Q: The target is a sensory histidine-kinase / response regulator from Legionella: MENNQGKRSSDALENKPDLLNLANFPLLNEQAGLNTANSKSVLAEMLTIMVNDSLPNDLARMKEAHDLNDWESTQNIAHKIKGGAVYLGTVRLKMACQHLEHYWKSGHSELLEPLYQQVITVINDSLEAMNDWLEKHG

The starting nanobody, numbered sequentially along its chain, is: EVQLVESGGGLVQPGGSLRLSCAASGGDDGGDFWGWFRQAPGKEREFVAAIFVEGGGGAYADSVKGRFTISADNSKNTAYLQMNSLKPEDTAVYYCAKNDDDGDLDWGQGTLVTVSS

Predicted complex (target, then binder):
Amino acid sequence: MENNQGKRSSDALENKPDLLNLANFPLLNEQAGLNTANSKSVLAEMLTIMVNDSLPNDLARMKEAHDLNDWESTQNIAHKIKGGAVYLGTVRLKMACQHLEHYWKSGHSELLEPLYQQVITVINDSLEAMNDWLEKHG
Amino acid sequence: EVQLVESGGGLVQPGGSLRLSCAASGGDDGGDFWGWFRQAPGKEREFVAAIFVEGGGGAYADSVKGRFTISADNSKNTAYLQMNSLKPEDTAVYYCAKNDDDGDLDWGQGTLVTVSS
């Protein structure tokens, strides 16, 4: 009782360290991507578009918005990336983008920078995982 | 959260063409992923086509590759499916899908395409 550090702010921020710990989410869940694509050849096409066009462009746009301290645009781009990630089974990428977007929407600012840096890291790791998958199955 | 309305379905003879449209409203237009799916009676819903970037290439199911073309006009928050060289096996209810703000898939009500001689 006396060591209570107060109530949690909201359900979206249940545990701040957990927002920055995505190790439990895979970079690419093949079965989740196959549930959408119905075949490995279609999944390969979808991943190819993501790796060669969509994600590199979004990464550049996100870095540019961040350099301008434009958090609204930064999280809007994260929202776009999340949309593709849901279809592809890039689960860690989905979660990284969602955490930044929801945190910004909560009105808090303390964790925006570390959440952004997490998104950047996970984008690069996801690109590597998708390329590895494509080399095996493409 | 995102409202999706498909249109353009109908009855067409084999070898014919149709163009489907999907208009989205109420959602964020930040370049969300667009998908087309279809469901024939008694079958599971299956993937047809997807597009990530306006003006970019699409991904297609093998059964429709070369015959169908997905496109998007983000200024109108609309996606399209041009269907050429239609076959009886393309008969289905066609649905578009788009992610909402929470990352869940939202689906339209569907538009019926019937390909019959």

A: Every structure and binding outcome here is a computed prediction, not a measurement.

Q: Would N99I, in the binder's CDR3, leave it binding any differently from the starting design?

A: No, predicted binding is essentially the same. N99 hydrogen-bonds to the backbone of target G83 and rests against G83 and V86. Isoleucine gives up the bond but keeps the packing and extends it to target Y87, while binder F52 and V53 pick up contacts with target K80. These changes may cancel, and the starting design remains the incumbent.

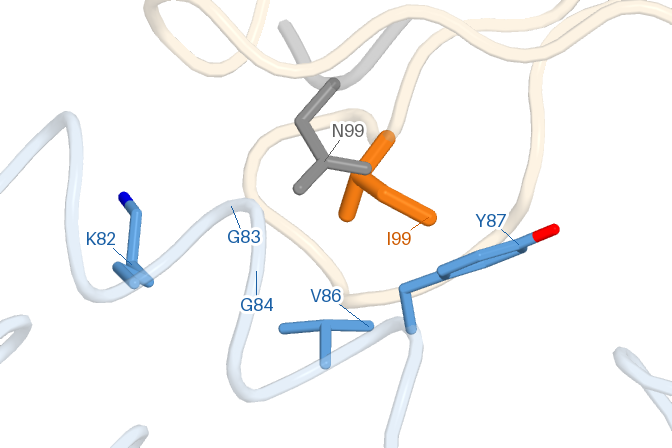
N99I near target G83, V86 and Y87, with the old side chain gray, the new one orange and target residues blue. These views use one predicted model apiece and draw its polar contacts as dashes; some don't hold up in repeat predictions, and the text doesn't count them.

Q: Should I prioritize V53L with L105M?

A: There is no particular reason to, as predicted binding hardly moves. In CDR2, V53 lies against target S54, whereas leucine only grazes K80. In CDR3, methionine covers target Y87 as L105 does, plausibly because both are flexible and hydrophobic. Neither mutation is kept.

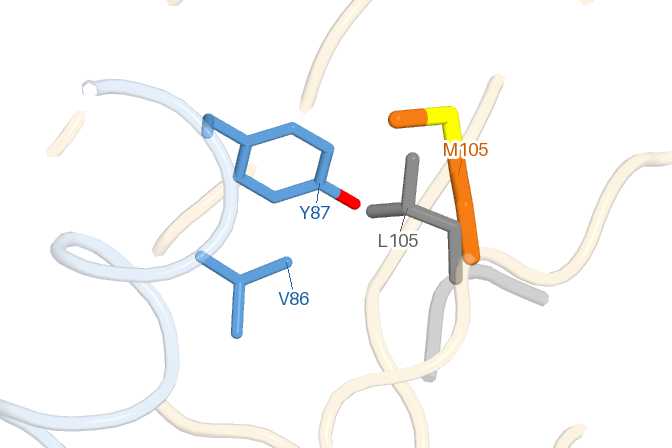
L105M beside target V86 and Y87.

Q: What's the verdict on F52Y with D102N?

A: Unfavourable, with weaker predicted binding. Binder F52 sits in a largely hydrophobic patch formed by target M46, I49, S54, G84 and L88, while D102 in CDR3 only skims target K82, Q98 and H102. An added hydroxyl might fit that patch poorly, or the lost charge might matter. The variant has no reliable modelled pose, and neither mutation can be singled out.

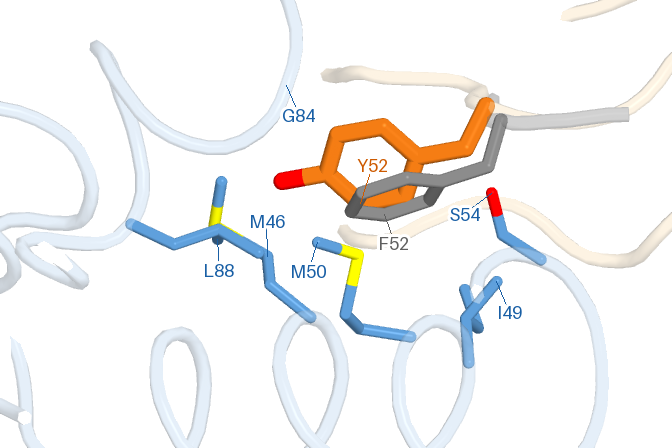
F52Y among target M46, I49, S54, G84 and L88.

Q: How should G58L rank against the incumbent?

A: Far below it in predicted binding. This CDR2 glycine makes only glancing contact with target I49, and the leucine variant cannot be placed on the target with confidence. Glycine may be needed for its small size or its backbone freedom, but the contacts don't settle that.

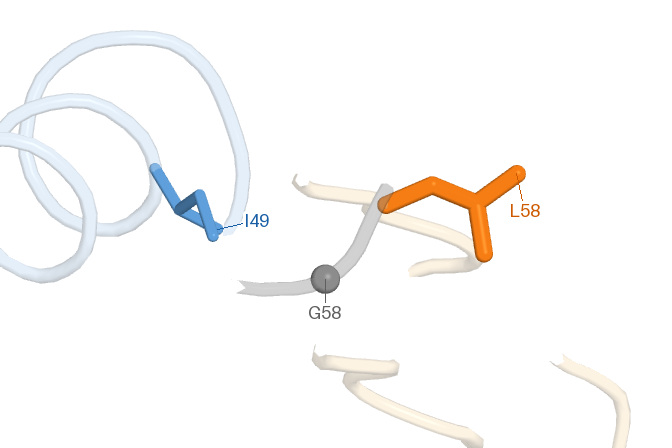
G58L next to target I49.

Q: Does A59S with N99I improve binding, or is it a liability?

A: The pair is a predicted liability. A59 in CDR2 nestles against target E45 and M46, and N99 bonds to the target's G83 backbone. The variant's pose is uncertain. Since N99I alone is neutral, suspicion falls on the serine, alone or in combination, perhaps because a hydroxyl is unwelcome against methionine.

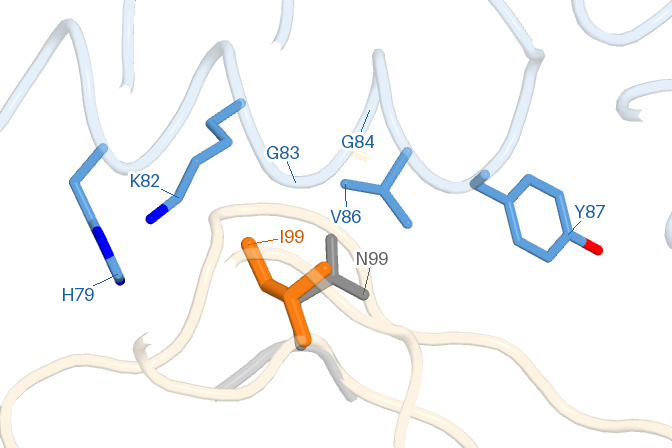
N99I near target G83, V86 and Y87.

Q: How would you characterise the impact of F52L on the bound state?

A: Its predicted stability is about unaltered. Of the target patch that phenylalanine covers, leucine retains only I49, while neighbouring binder V53 gains contact with target D53. The ring appears dispensable despite its broad footprint, but the incumbent stays.

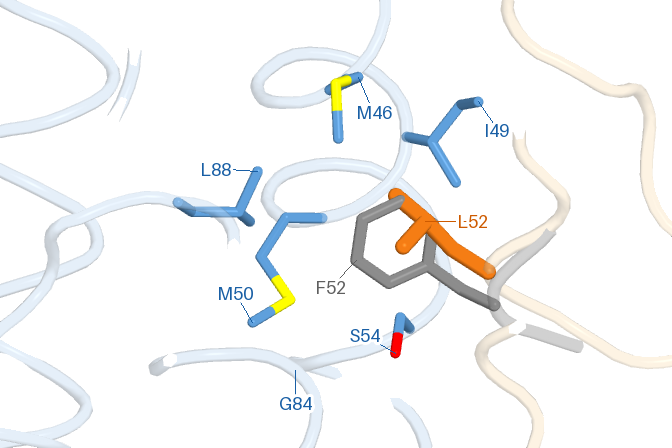
F52L among target M46, I49, S54, G84 and L88.

Q: Would F33T, in CDR1, leave the nanobody binding any differently?

A: Yes, it is predicted to bind far more strongly. F33 lies against target M46, G84 and Y87, and threonine keeps G84 and Y87 while releasing M46. Target Y87 also gains a hydrogen bond to the backbone of binder G35 and packing from binder F52. The likely explanation is that a smaller side chain lets the tyrosine settle more snugly into the nanobody. This variant becomes the incumbent.

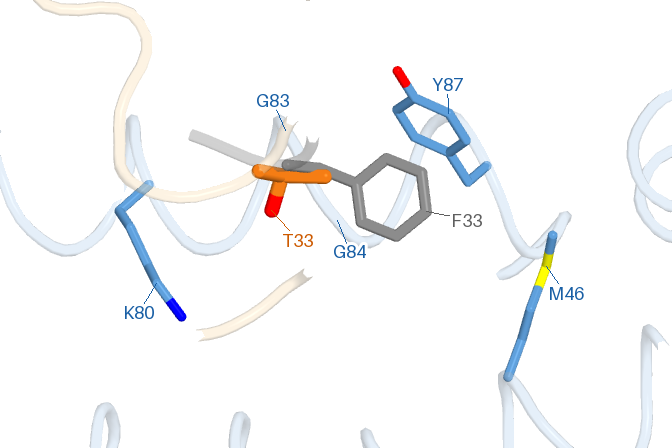
F33T beside target M46, G84 and Y87.

Q: Should I prioritize V53A with A97F?

A: No, deprioritize it, because predicted binding falls sharply. Alanine at 53 leaves target S54 and only brushes K80. A97 in CDR3 offers a backbone hydrogen bond to target Y87, which phenylalanine replaces with packing. Binder G35 also loses its bond to Y87, F47 its bond to target N38, and F52 its contact with target G84. The new ring may crowd the tyrosine, though V53A could share the blame.

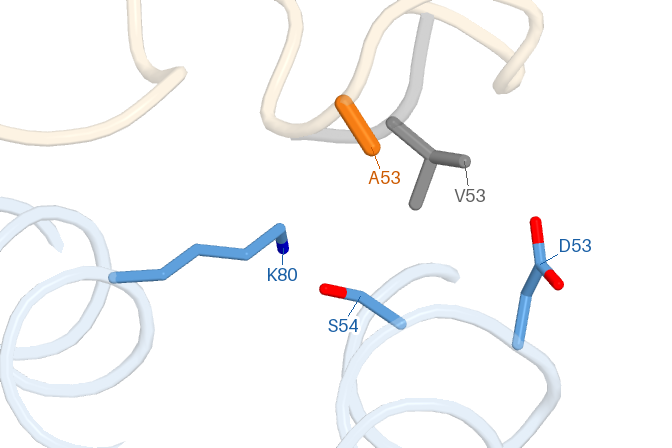
V53A near target D53, S54 and K80.

Q: What's the verdict on L105I?

A: Unfavourable, as modelled binding weakens. Binder L105 rests on target V86 and Y87, whereas isoleucine scarcely reaches V86 and loses Y87. Both side chains are hydrophobic and equal in size, so branching closer to the backbone probably gives the wrong shape.

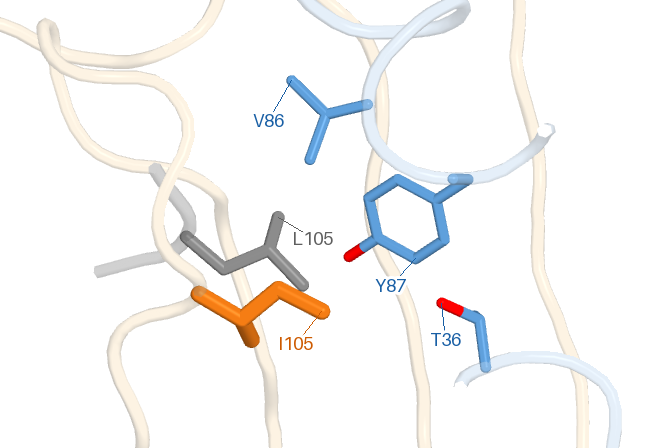
L105I beside target V86 and Y87.

Q: How should D101N, in CDR3, rank against the incumbent?

A: Level with it in predicted binding. Binder D101 bonds through its backbone to target K82 and sits near the like-charged target E101. Asparagine keeps the bond and removes the like-charge pairing without evident benefit, suggesting that any repulsion is cheap or offset. The aspartate stays.

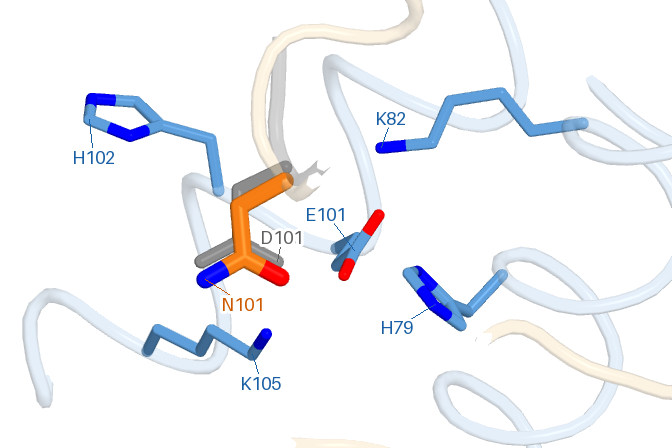
D101N near target K82 and E101.

Q: Does D28K with G35E improve binding, or is it a liability?

A: It is a severe liability in the predictions. Both positions are in CDR1, where D28 is at the fringe of target H79 and the G35 backbone bonds to target Y87. No dependable pose emerges. Glutamate could force bulk and charge into the tyrosine's niche, but this trial cannot separate the mutations.

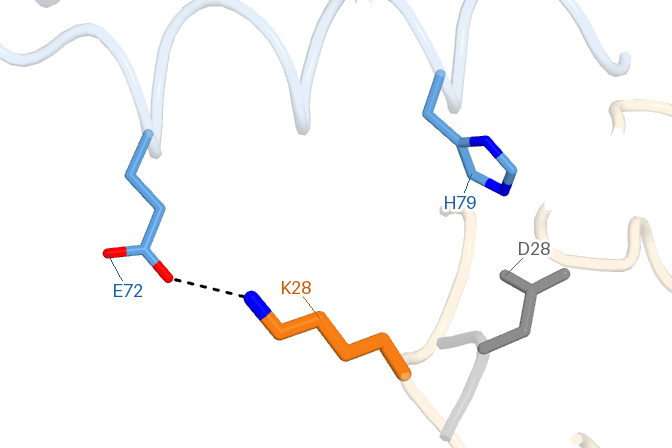
D28K near target E72 and H79.

Q: How would you characterise the impact of A97L with G103Y, both in CDR3?

A: The modelled bound state is destabilised. Leucine at 97 loses alanine's backbone bond to target Y87 and is left only skirting that ring, and binder L105 loses Y87 too. Tyrosine at 103 packs against target K94, which glycine hardly reaches. That gain may not repay the disruption around Y87. Both enlargements of A97 accompany losses, although neither is tested alone.

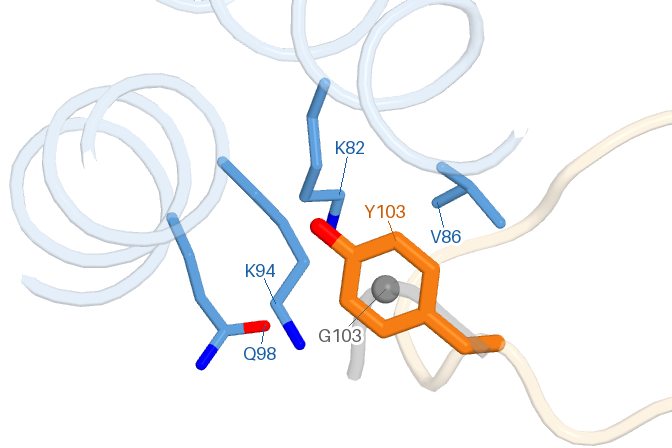
G103Y near target V86, K94 and Q98.

Q: Would D28R leave the nanobody binding any differently?

A: Yes, more strongly, according to the prediction. Where aspartate only grazes target H79, arginine lies against it, hydrogen-bonds to target Q75, N76 and H79, and forms a salt bridge with target E101. Binder N99 gains a bond to H79, and the G103 backbone bonds to target K94.

Arginine's reach and hydrogen-bond donors seem to outweigh the nearby positive charge of target K105, along with the loss of binder F52's contact with L88 and A97's bond to Y87. This casts more suspicion on G35E in the earlier pair, though lysine need not behave like arginine. D28R joins F33T in the incumbent.

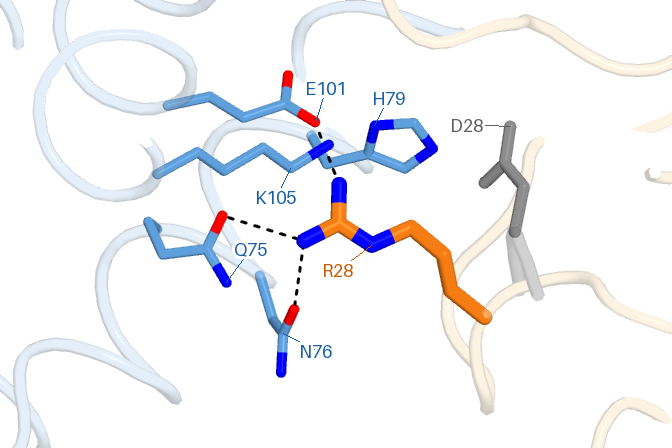
D28R among target Q75, N76, H79, E101 and K105.

Q: Should I prioritize L105R?

A: No, predicted binding drops steeply. Arginine abandons leucine's packing on target V86 and Y87 and hydrogen-bonds to target T36. Binder D32 gains a salt bridge to target K80 and A97 regains its Y87 bond, but binder R28, F52 and Y60 lose bonds to target H79, K80 and E45, respectively. A charged group seems a poor substitute for hydrophobic cover here.

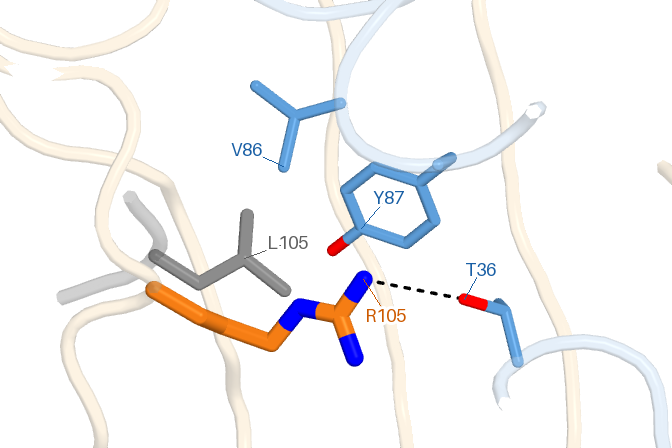
L105R near target T36, V86 and Y87.

Q: What's the verdict on D32T with F52Q?

A: Neutral, with predicted binding about unchanged. D32 in CDR1 is marginal to target H79 and K80, and threonine makes no lasting contact. Glutamine at 52 trades packing on target M46, I49, M50, G84 and Y87 for hydrogen bonds to S54 and K80, plus packing on K80. Elsewhere, binder T33 gains a backbone bond to Y87 and F47 meets target A37, while V53, Y60 and N99 lose contacts. Polar bonding may roughly replace the ring's contribution. Neither mutation is carried forward.

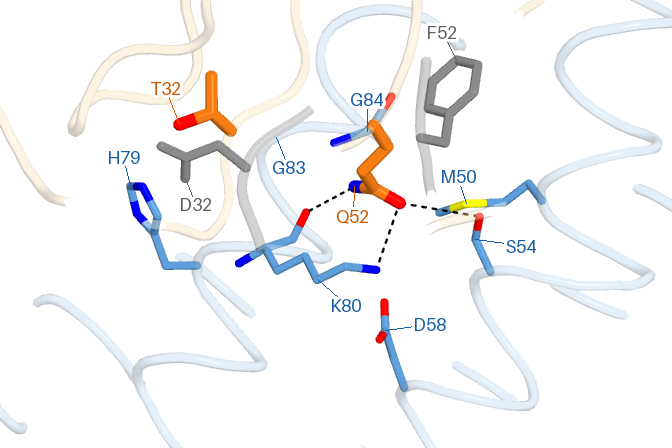
F52Q and D32T near target M50, S54, H79, K80 and G84.

Q: How should G31D with T33V, both in CDR1, rank against the incumbent?

A: Above it in predicted binding. G31 only skims target K80, whereas aspartate forms a salt bridge with target R61. Valine, much like threonine in shape, gives up a hydrogen bond to the target's G84 backbone, keeps packing on G83, G84 and Y87, and adds K80. Binder R28 loses its bond to target H79. Either the charge pair or the extra nonpolar contact could explain the gain, and both mutations are kept.

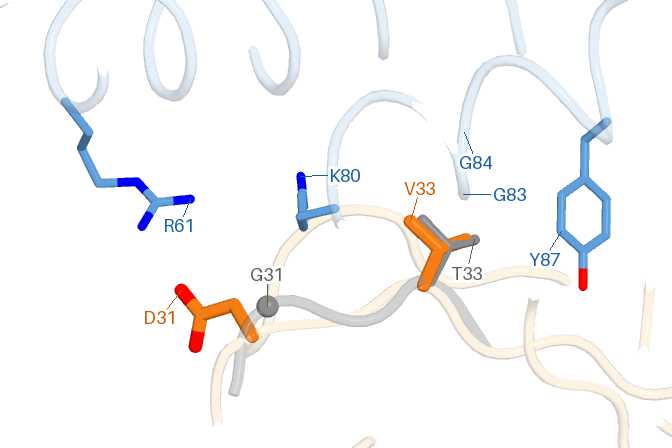
T33V and G31D near target R61, K80, G83, G84 and Y87.

Q: Which design comes out best overall?

A: The one carrying D28R, G31D and F33V. It has a confidently modelled interface and is predicted to bind far better than the start. Its sequence is: EVQLVESGGGLVQPGGSLRLSCAASGGRDGDDVWGWFRQAPGKEREFVAAIFVEGGGGAYADSVKGRFTISADNSKNTAYLQMNSLKPEDTAVYYCAKNDDDGDLDWGQGTLVTVSS

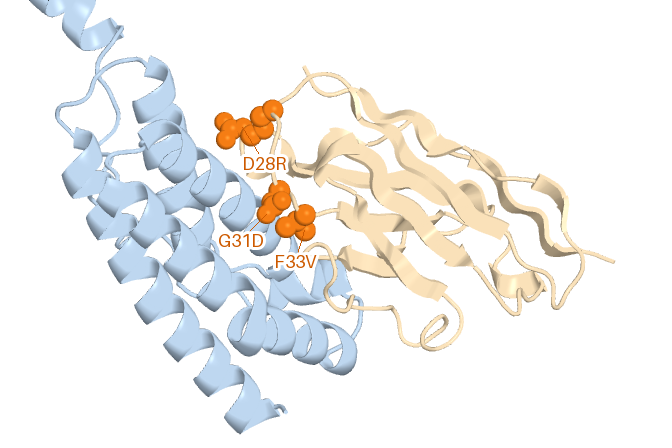
The final complex, with the target pale blue, the binder pale orange and side chains that differ from the start as orange spheres.

Q: What does this target want from a binder?

A: The predictions favor a close fit around target Y87 and the neighbouring G83, G84 and V86. That means a compact threonine or valine at binder position 33, glycine at 35 with its backbone bonded to Y87, and leucine, or possibly methionine, at 105. Framework F37 and F47 add to this enclosure.

Along the target's V42 to M50 stretch, binder F47, F52 and A59 supply packing, though position 52 also tolerates leucine and, alongside D32T, glutamine. Binder Y60 and K65 engage target E45, and D62 engages S41, but these framework residues are untested. In CDR3, N99 bonds to target H79, while the backbones of D101 and G103 bond to K82 and Q98.

At the polar rim, the predictions favor arginine at 28, reaching target Q75 and N76, and an aspartate at 31 facing target R61, whose benefit is seen only together with T33V.

They disfavor phenylalanine at 33, leucine at 58, and isoleucine or arginine at 105. G35E, F52Y, A59S and larger residues at 97 also call for caution, although each appears only alongside another mutation.